# Substitutions in a nanobody against the FF domain of Drosophila Rho GTPase-activating protein 190

Target FF domain: YQESAKSRKELLDTRSEAVTRLIRNQITDYHVLWSQGSKMLSQYREWNEFLNIFGHEAGQKLFRRHMKK

Starting nanobody (VHH): EVQLVESGGGLVQPGGSLRLSCAASGFDFDEYTMSWVRQAPGKGLEWIGRIGILGSKNYNPSLESLVTISRDNSKNTLYLQMNSLRAEDTATYYCARNELVYSGGTYHYYMDVWGQGTTVTVSS

Predicted structure:
Amino acid sequence: YQESAKSRKELLDTRSEAVTRLIRNQITDYHVLWSQGSKMLSQYREWNEFLNIFGHEAGQKLFRRHMKK
Amino acid sequence: EVQLVESGGGLVQPGGSLRLSCAASGFDFDEYTMSWVRQAPGKGLEWIGRIGILGSKNYNPSLESLVTISRDNSKNTLYLQMNSLRAEDTATYYCARNELVYSGGTYHYYMDVWGQGTTVTVSS
């Protein structure tokens, strides 16, 4: 089932911003592997809800964006 | 200290174009959605649009054909491009930082930090 493009776009925008802040606050070492980072983030509601709504690939994209800093 | 400083305003003829800048300091610019808002003399605030942390843009539908919002995270700078300017576009233009508020199981934007504004006058 697809939500409307406008509603889903707004959901993605706000949830991506929340997860980006979570990753920045929790992953301060830029050498952390995805397997380690995703395990650490899995204890947080923001992360788990994001993955449930948008999938693991979307979460990994936000993680990779942070690690490029 | 969190600061937003707009620049680039001035006098422009009808049909002209102008690019406004908003310099951000004191916070992690790339983690925040940013908005432009304007206020014409004697009128209320009019939201122009916003740009998200991944570049997603949302505009006031009445202004969408006239404006383009962009950002350069390496320069901590937000931009507003305006084209085909008219007298009714005369206003003070503000940039604002959107804070994310969680309430009722969902997130909402709230504009928590504002610049002082830059004035655009469109006159022949």

The site is mostly helical and highly charged. The nanobody's CDR1 faces a basic patch formed by target Arg21, Arg24 and Lys69. CDR2 runs from target Lys9 and Asp13 to Leu62 and Arg65, while CDR3 covers target Thr14, Glu17 and Ala18 and reaches Arg45.

Numbering is sequential along each chain, with no antibody scheme, and every substitution is in the binder. All structures and outcomes here are computed predictions, so real binding may differ.

## Trial 1: tyrosine in place of Glu31 and Leu54, tryptophan in place of Asn58

Glu31 forms a salt bridge with target Arg24, Leu54 rests against target Leu62 and Arg65, and Asn58 hydrogen-bonds to target Lys9 and Asp13.

The combination ranks higher and becomes the current lead. Both tyrosines gain contact with target Thr20, while Trp58 covers target Lys6, Lys9 and Glu10 and still bonds to Asp13. The rings probably bury more surface, though none can be credited alone.

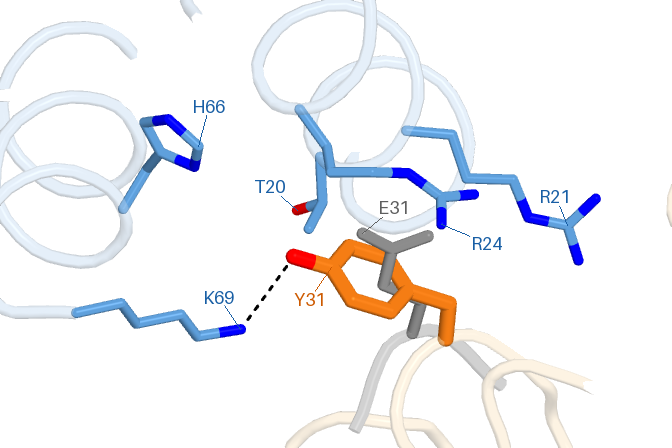
Tyrosine in place of Glu31 near target Thr20, Arg21, Arg24 and Lys69, with the old side chain gray, the new one orange and target residues blue. Only one of the repeated predictions is pictured each time, with dashes for its possible hydrogen bonds; the text goes by what most predictions agree on, which may be fewer bonds.

## Trial 2: glutamate in place of Tyr31

Tyr31 lies across target Thr20, Arg21 and Arg24 and hydrogen-bonds to Lys69.

The ranking hardly moves, and the lead stays. In a shifted pose, Glu31 pairs with target Arg24 and Lys69, while binder Asp28 loses its bridge to that arginine. Gains and losses seem to cancel.

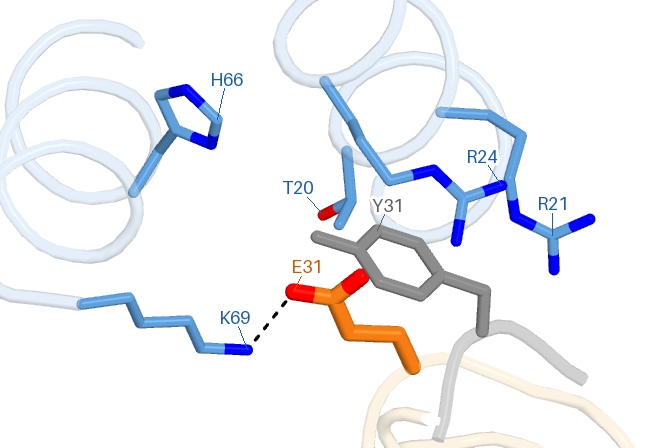
Glutamate in place of Tyr31 near target Arg21, Arg24 and Lys69.

## Trial 3: glutamate in place of Tyr31, leucine in place of Tyr54, alanine in place of Asp112

Tyr31 sits on the basic patch, Tyr54 meets target Thr20, Leu62 and Arg65, and Asp112 in CDR3 has no lasting partner.

This design ranks slightly better and takes the lead, carrying Trp58 and Ala112 as its only differences from the start. Glu31 bridges target Arg24 and Lys69, and Leu54 touches target Leu62. Since Glu31 alone is neutral, the small gain may involve position 54 or 112.

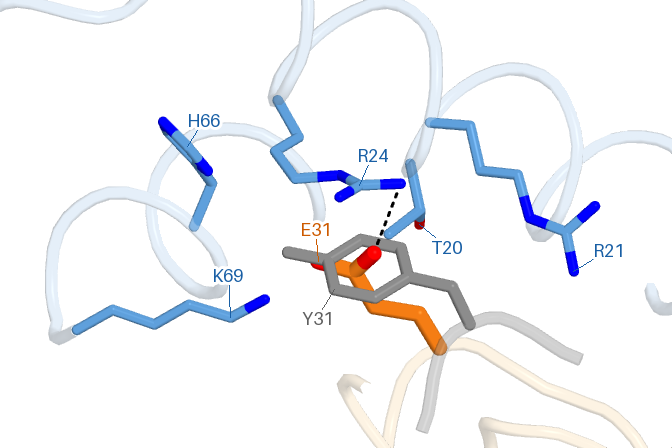
Glutamate in place of Tyr31 beside target Thr20, Arg24 and Lys69.

## Trial 4: isoleucine in place of Glu31

Besides its salt bridges, Glu31 leans on target Thr20 and Arg24 and makes a backbone hydrogen bond to Arg21.

Computed binding is about level, so Glu31 stays. Isoleucine preserves the packing and backbone bond, and binder Asp28 picks up target Lys69. The charge at position 31 appears dispensable.

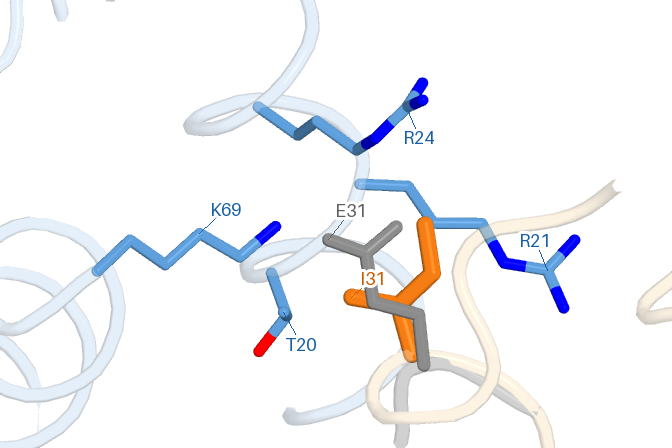
Isoleucine in place of Glu31 near target Thr20, Arg21 and Arg24.

## Trial 5: glutamate in place of Asp30

Asp30 pairs with target Lys69, and its backbone bonds to target Arg65.

Computed binding goes down. Glu30 keeps both interactions, but binder Thr33 loses its backbone bond to target Glu17, and binder Trp58 leaves target Lys6. Accommodating the extra methylene may displace other parts of the interface.

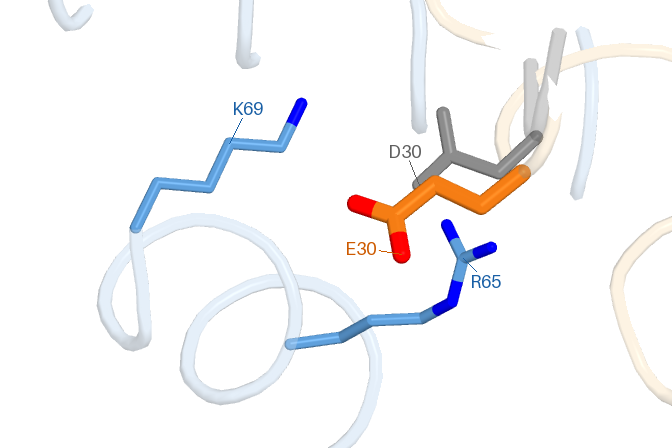
Glutamate in place of Asp30 near target Arg65 and Lys69.

## Trial 6: tyrosine in place of Asp30, tryptophan in place of Glu31 and Leu100

The two acids engage the basic patch, while Leu100 in CDR3 nestles against target Thr14, Glu17 and Ala18.

The variant ranks far lower, with no reliable placement from which to read contacts. Losing two charges while adding three bulky rings plausibly spoils the fit.

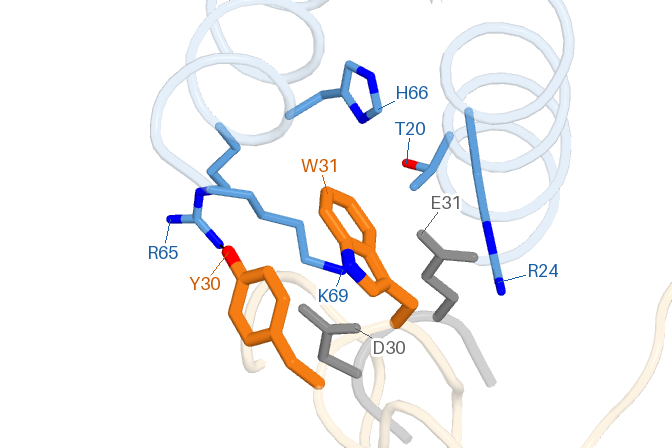
Tryptophan in place of Glu31 and tyrosine in place of Asp30, with target Arg24, Arg65 and Lys69.

## Trial 7: lysine in place of Leu54 and Trp58, threonine in place of Lys57

Leu54 touches target Leu62, the Lys57 backbone bonds to target Lys9, and Trp58 covers target Lys6, Lys9 and Glu10.

This is a much poorer predicted binder, and its position is uncertain. Lost hydrophobic surface or repulsion from nearby basic target residues could contribute.

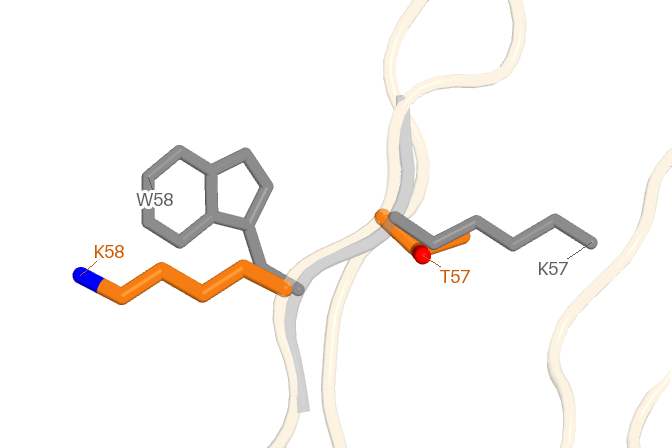
Lysine in place of Trp58 and threonine in place of Lys57, with the old binder overlaid on the new pose.

## Trial 8: tyrosine in place of Leu54, asparagine in place of Leu100, arginine in place of Tyr107

Leu54 meets target Leu62, while Leu100 and Tyr107 together cover target Thr14 and Ala18.

These substitutions are predicted to destabilize the complex. The pose moves, bringing Tyr54 to target Leu12, Asp13 and Ser16, Asn100 to target Ala18 and Arg21, and Arg107 into a salt bridge with target Glu46. That bridge may not repay the lost packing on target Thr14.

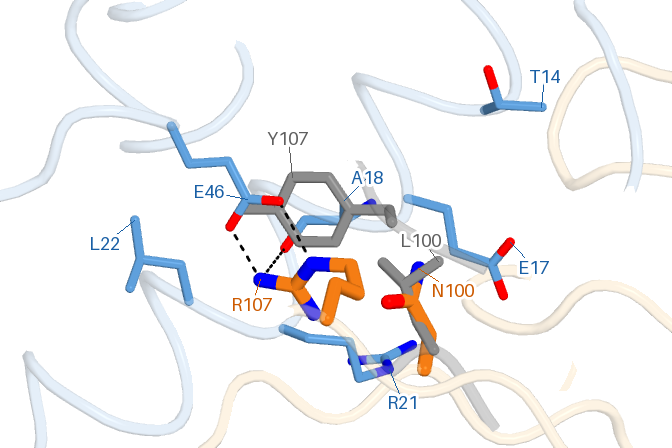
Arginine in place of Tyr107 and asparagine in place of Leu100 near target Thr14, Ala18 and Glu46, with the old binder overlaid on the new pose.

## Trial 9: threonine in place of Lys57, serine in place of Gly104, phenylalanine in place of Tyr109

Lys57 bonds through its backbone to target Lys9, and Gly104 has no regular partner. Tyr109 touches target Thr14 and hydrogen-bonds to Glu17.

The rank is similar, leaving the lead unchanged. Thr57 only grazes target Lys9, the Ser104 backbone bonds to target Gln2, and Phe109 rests on target Thr14 and Glu17. The ring at 109 may matter more than its hydroxyl.

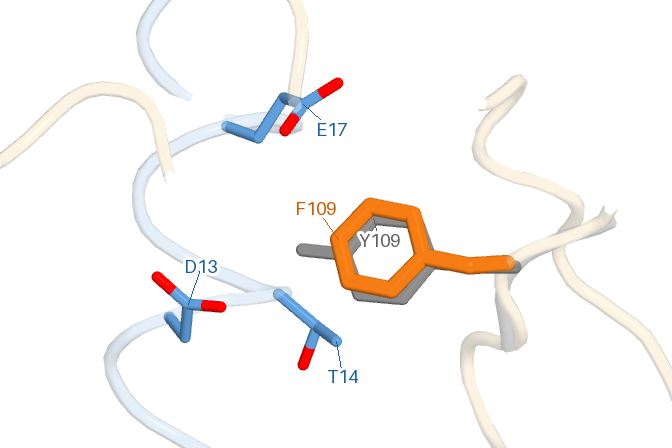
Phenylalanine in place of Tyr109 near target Asp13, Thr14 and Glu17.

## Trial 10: tyrosine in place of Asp30, histidine in place of Ile53, glutamate in place of Leu54

Asp30 holds target Arg65 and Lys69, Ile53 lies against target Glu17 and Thr20, and Leu54 meets target Leu62.

Computed binding falls sharply, and no dependable pose emerges. Removing an acid from the basic patch while making two hydrophobic contact residues polar is a likely cause.

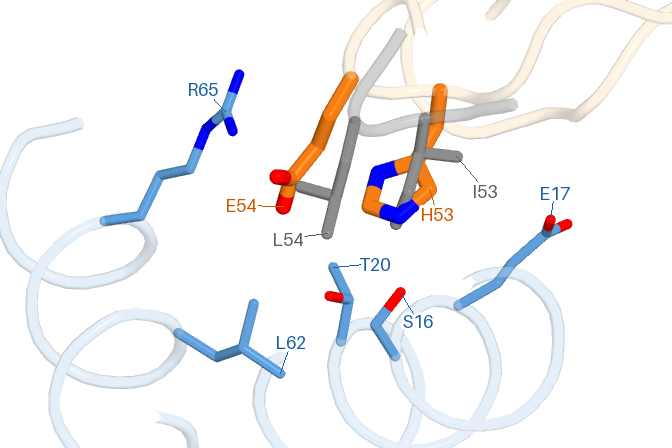
Histidine in place of Ile53 and glutamate in place of Leu54, with target Glu17, Thr20 and Leu62.

## Trial 11: lysine in place of Arg50 and Trp58, tyrosine in place of Leu54

Arg50 forms a salt bridge with target Glu10, which Trp58 also covers. Leu54 contacts target Leu62.

The design ranks worse. Lys50 loses the bridge and Lys58 merely brushes target Glu10, although Tyr54 spreads over target Leu12, Ser16 and Leu62. Loosening both holds on that glutamate may be the cost.

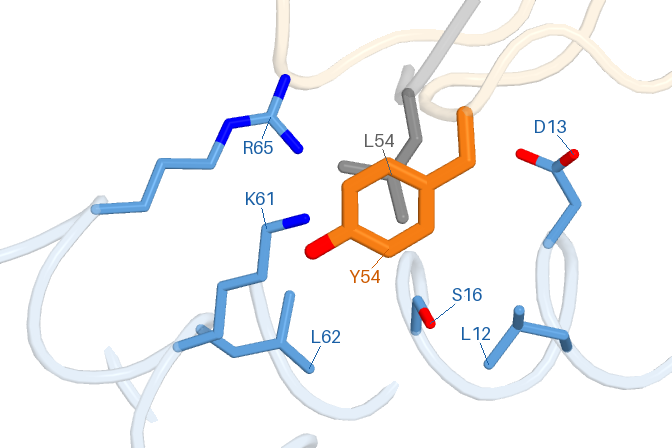
Tyrosine in place of Leu54 near target Leu12, Asp13, Ser16 and Leu62.

## Trial 12: asparagine in place of Glu31, aspartate in place of Tyr102, threonine in place of Tyr109

Glu31 bridges target Arg24 and Lys69, Tyr102 lies against target Arg45, and Tyr109 meets target Thr14 and Glu17.

The ranking drops steeply. Asn31 keeps the backbone bond to target Arg21, Asp102 pairs with target Arg45 but approaches Glu46, and Thr109 trades its partners for a backbone bond to target Tyr1. Charge repulsion and lost aromatic packing may both contribute.

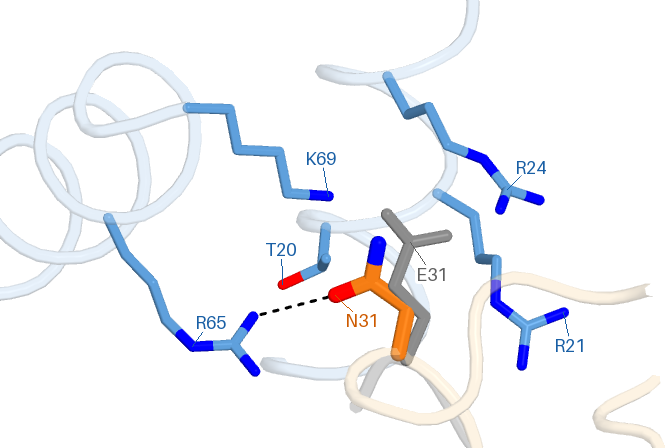
Asparagine in place of Glu31 near target Thr20, Arg21 and Arg65.

## Trial 13: alanine in place of Glu31, tryptophan in place of Thr33, glutamate in place of Tyr102

Glu31 engages the basic patch, Thr33 bonds to target Glu17 through both backbone and side chain, and Tyr102 contacts target Arg45.

The result is a far poorer predicted binder that cannot be placed with confidence. One suspect is tryptophan, which lacks threonine's hydroxyl and may crowd target Glu17.

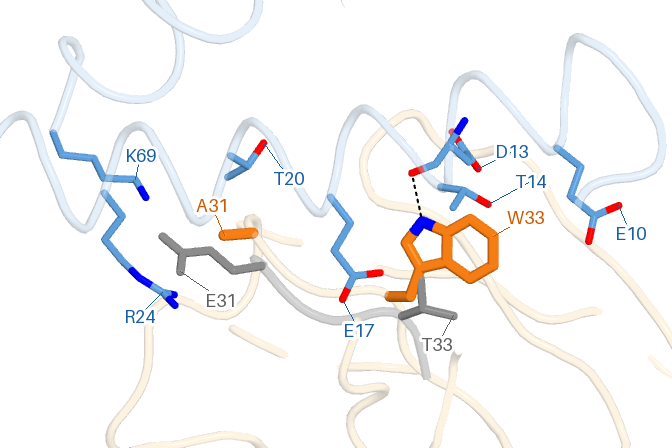
Alanine in place of Glu31 and tryptophan in place of Thr33, with target Glu17, Thr20 and Arg24.

## Trial 14: glutamate in place of Tyr32, glutamine in place of Leu54, threonine in place of Tyr109

Tyr32 rests on target Arg21, Leu54 on target Leu62, and Tyr109 on target Thr14.

This set is predicted to destabilize the complex strongly. Glu32 pairs with target Arg24 but sits near Glu17, Gln54 bonds to target Asp13 and Ser16, and Thr109 disengages. As in trial 12, neighboring acids and missing rings offer a plausible explanation.

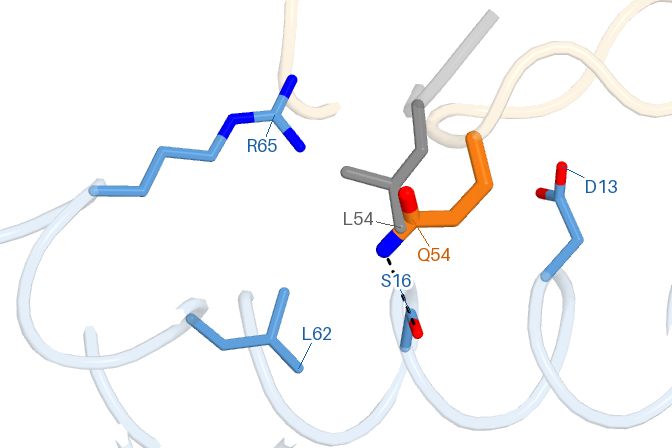
Glutamine in place of Leu54 near target Asp13, Ser16 and Leu62.

## Trial 15: tyrosine in place of Trp58 and Ser103, asparagine in place of Glu99

Trp58 covers target Lys6, Lys9 and Glu10 and bonds to Asp13. Glu99 and Ser103 lack persistent contacts in the current lead.

Computed binding is essentially unchanged, and the lead holds. Tyr58 contacts and hydrogen-bonds to target Lys9, Glu10 and Asp13, apparently standing in for tryptophan. The other two positions remain unengaged.

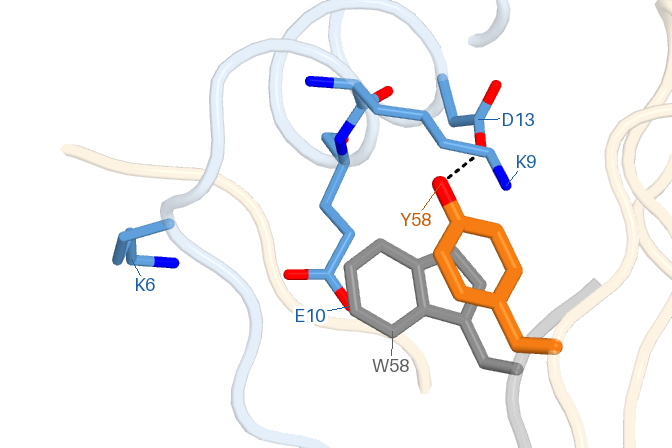
Tyrosine in place of Trp58 near target Lys9, Glu10 and Asp13.

## Trial 16: histidine in place of Arg50, arginine in place of Leu100, glutamine in place of Tyr102

Arg50 pairs with target Glu10, Leu100 covers target Thr14, Glu17 and Ala18, and Tyr102 meets target Arg45.

The variant ranks much worse, with no trustworthy pose. A long, charged arginine may fit leucine's spot poorly, though its effect cannot be separated from the others.

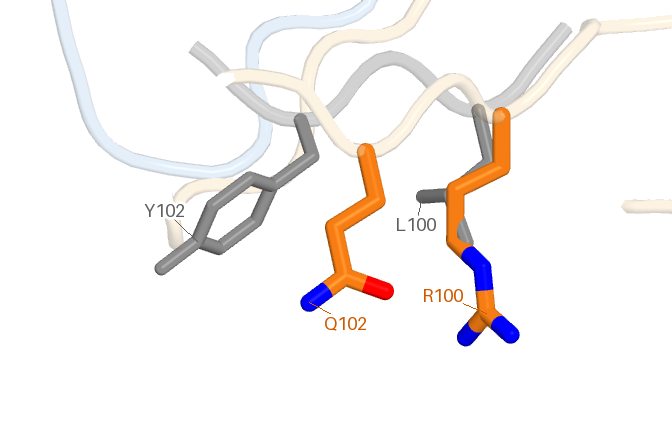
Arginine in place of Leu100 and glutamine in place of Tyr102, with the old binder overlaid on the new pose.

## Trial 17: aspartate in place of Asn98

Asn98, at the base of CDR3, makes only glancing contact with target Arg21.

The substitution is predicted to stabilize the complex and joins the current lead. Asp98 has no consistent target partner, so its own contacts do not explain the gain. Elsewhere, binder Ile53 gains target Asp13 and Ser16, binder Leu54 gains target Leu12, and binder Arg50 releases target Glu10. An indirect effect on loop shape or electrostatics is possible.

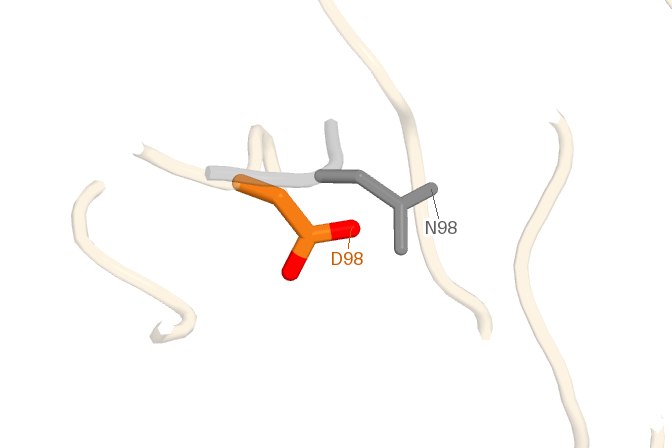
Aspartate in place of Asn98, with no target residue near enough to draw.

## Trial 18: lysine in place of Trp58

In the current lead, Trp58 lies against target Glu10 and Asp13.

The two designs rank about equally, and tryptophan stays. Lys58 touches target Glu10, with which binder Arg50 regains its salt bridge. A ring seems unnecessary in this background, which cautions against blaming Lys58 alone for trials 7 and 11.

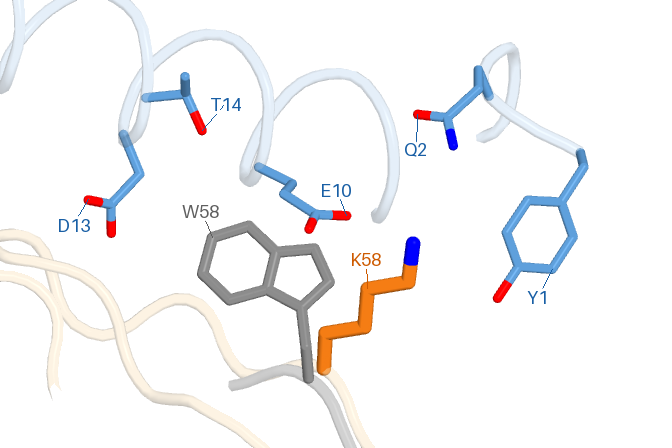
Lysine in place of Trp58 near target Gln2, Glu10 and Asp13.

## Trial 19: lysine in place of Trp58, glutamine in place of Glu99, arginine in place of Thr106

Of these three, only Trp58 regularly touches the target, at Glu10 and Asp13.

Computed binding barely changes, and the lead is kept. Lys58 skims target Glu10, while Gln99 and Arg106 find no lasting partner, which probably explains why they are tolerated.

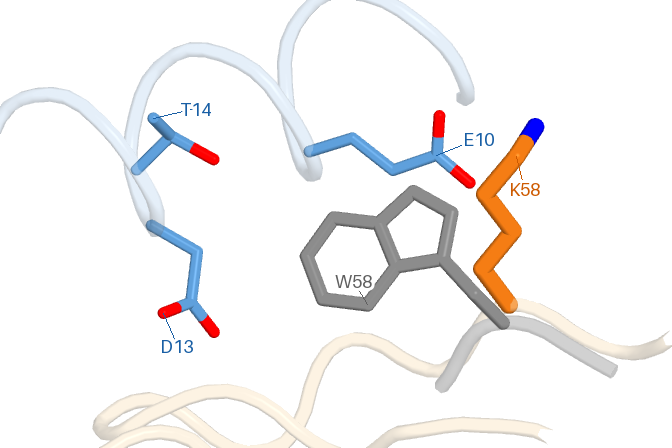
Lysine in place of Trp58 beside target Glu10, Asp13 and Thr14.

## The final design and what this target wants

The best design comes from trial 17: EVQLVESGGGLVQPGGSLRLSCAASGFDFDEYTMSWVRQAPGKGLEWIGRIGILGSKWYNPSLESLVTISRDNSKNTLYLQMNSLRAEDTATYYCARDELVYSGGTYHYYMAVWGQGTTVTVSS

It carries tryptophan in place of Asn58, aspartate in place of Asn98 and alanine in place of Asp112. It ranks far higher than the start, with moderate confidence in the predicted interface.

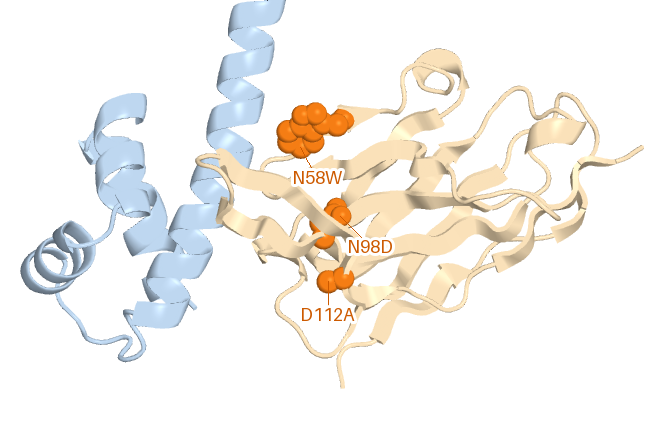
The final complex, with the target pale blue, the binder pale orange and side chains that differ from the start as orange spheres.

In CDR1, the predictions favor acids at positions 28, 30 and 31 facing target Arg24, Arg65 and Lys69. Position 30 prefers aspartate to glutamate, whereas 31 also accepts tyrosine or isoleucine. Alongside them, binder Tyr32 covers target Arg21, and the small Thr33 bonds to target Glu17.

In CDR2, they favor hydrophobic Ile53 and Leu54, with the backbone of residues 53 to 56 bonding to target Asp13. Position 58 tolerates tyrosine or lysine in some backgrounds. In CDR3, they favor Leu100 and aromatic rings at 107 and 109 over target Thr14 to Ala18, Tyr102 against target Arg45, and aspartate at 98 despite its lack of direct contact.

The predictions disfavor piling bulky rings into CDR1, replacing the hydrophobic contact residues of CDR3 with polar ones, and putting acids beside target Glu17 or Glu46. These warnings come from combined substitutions, so each position's share remains uncertain.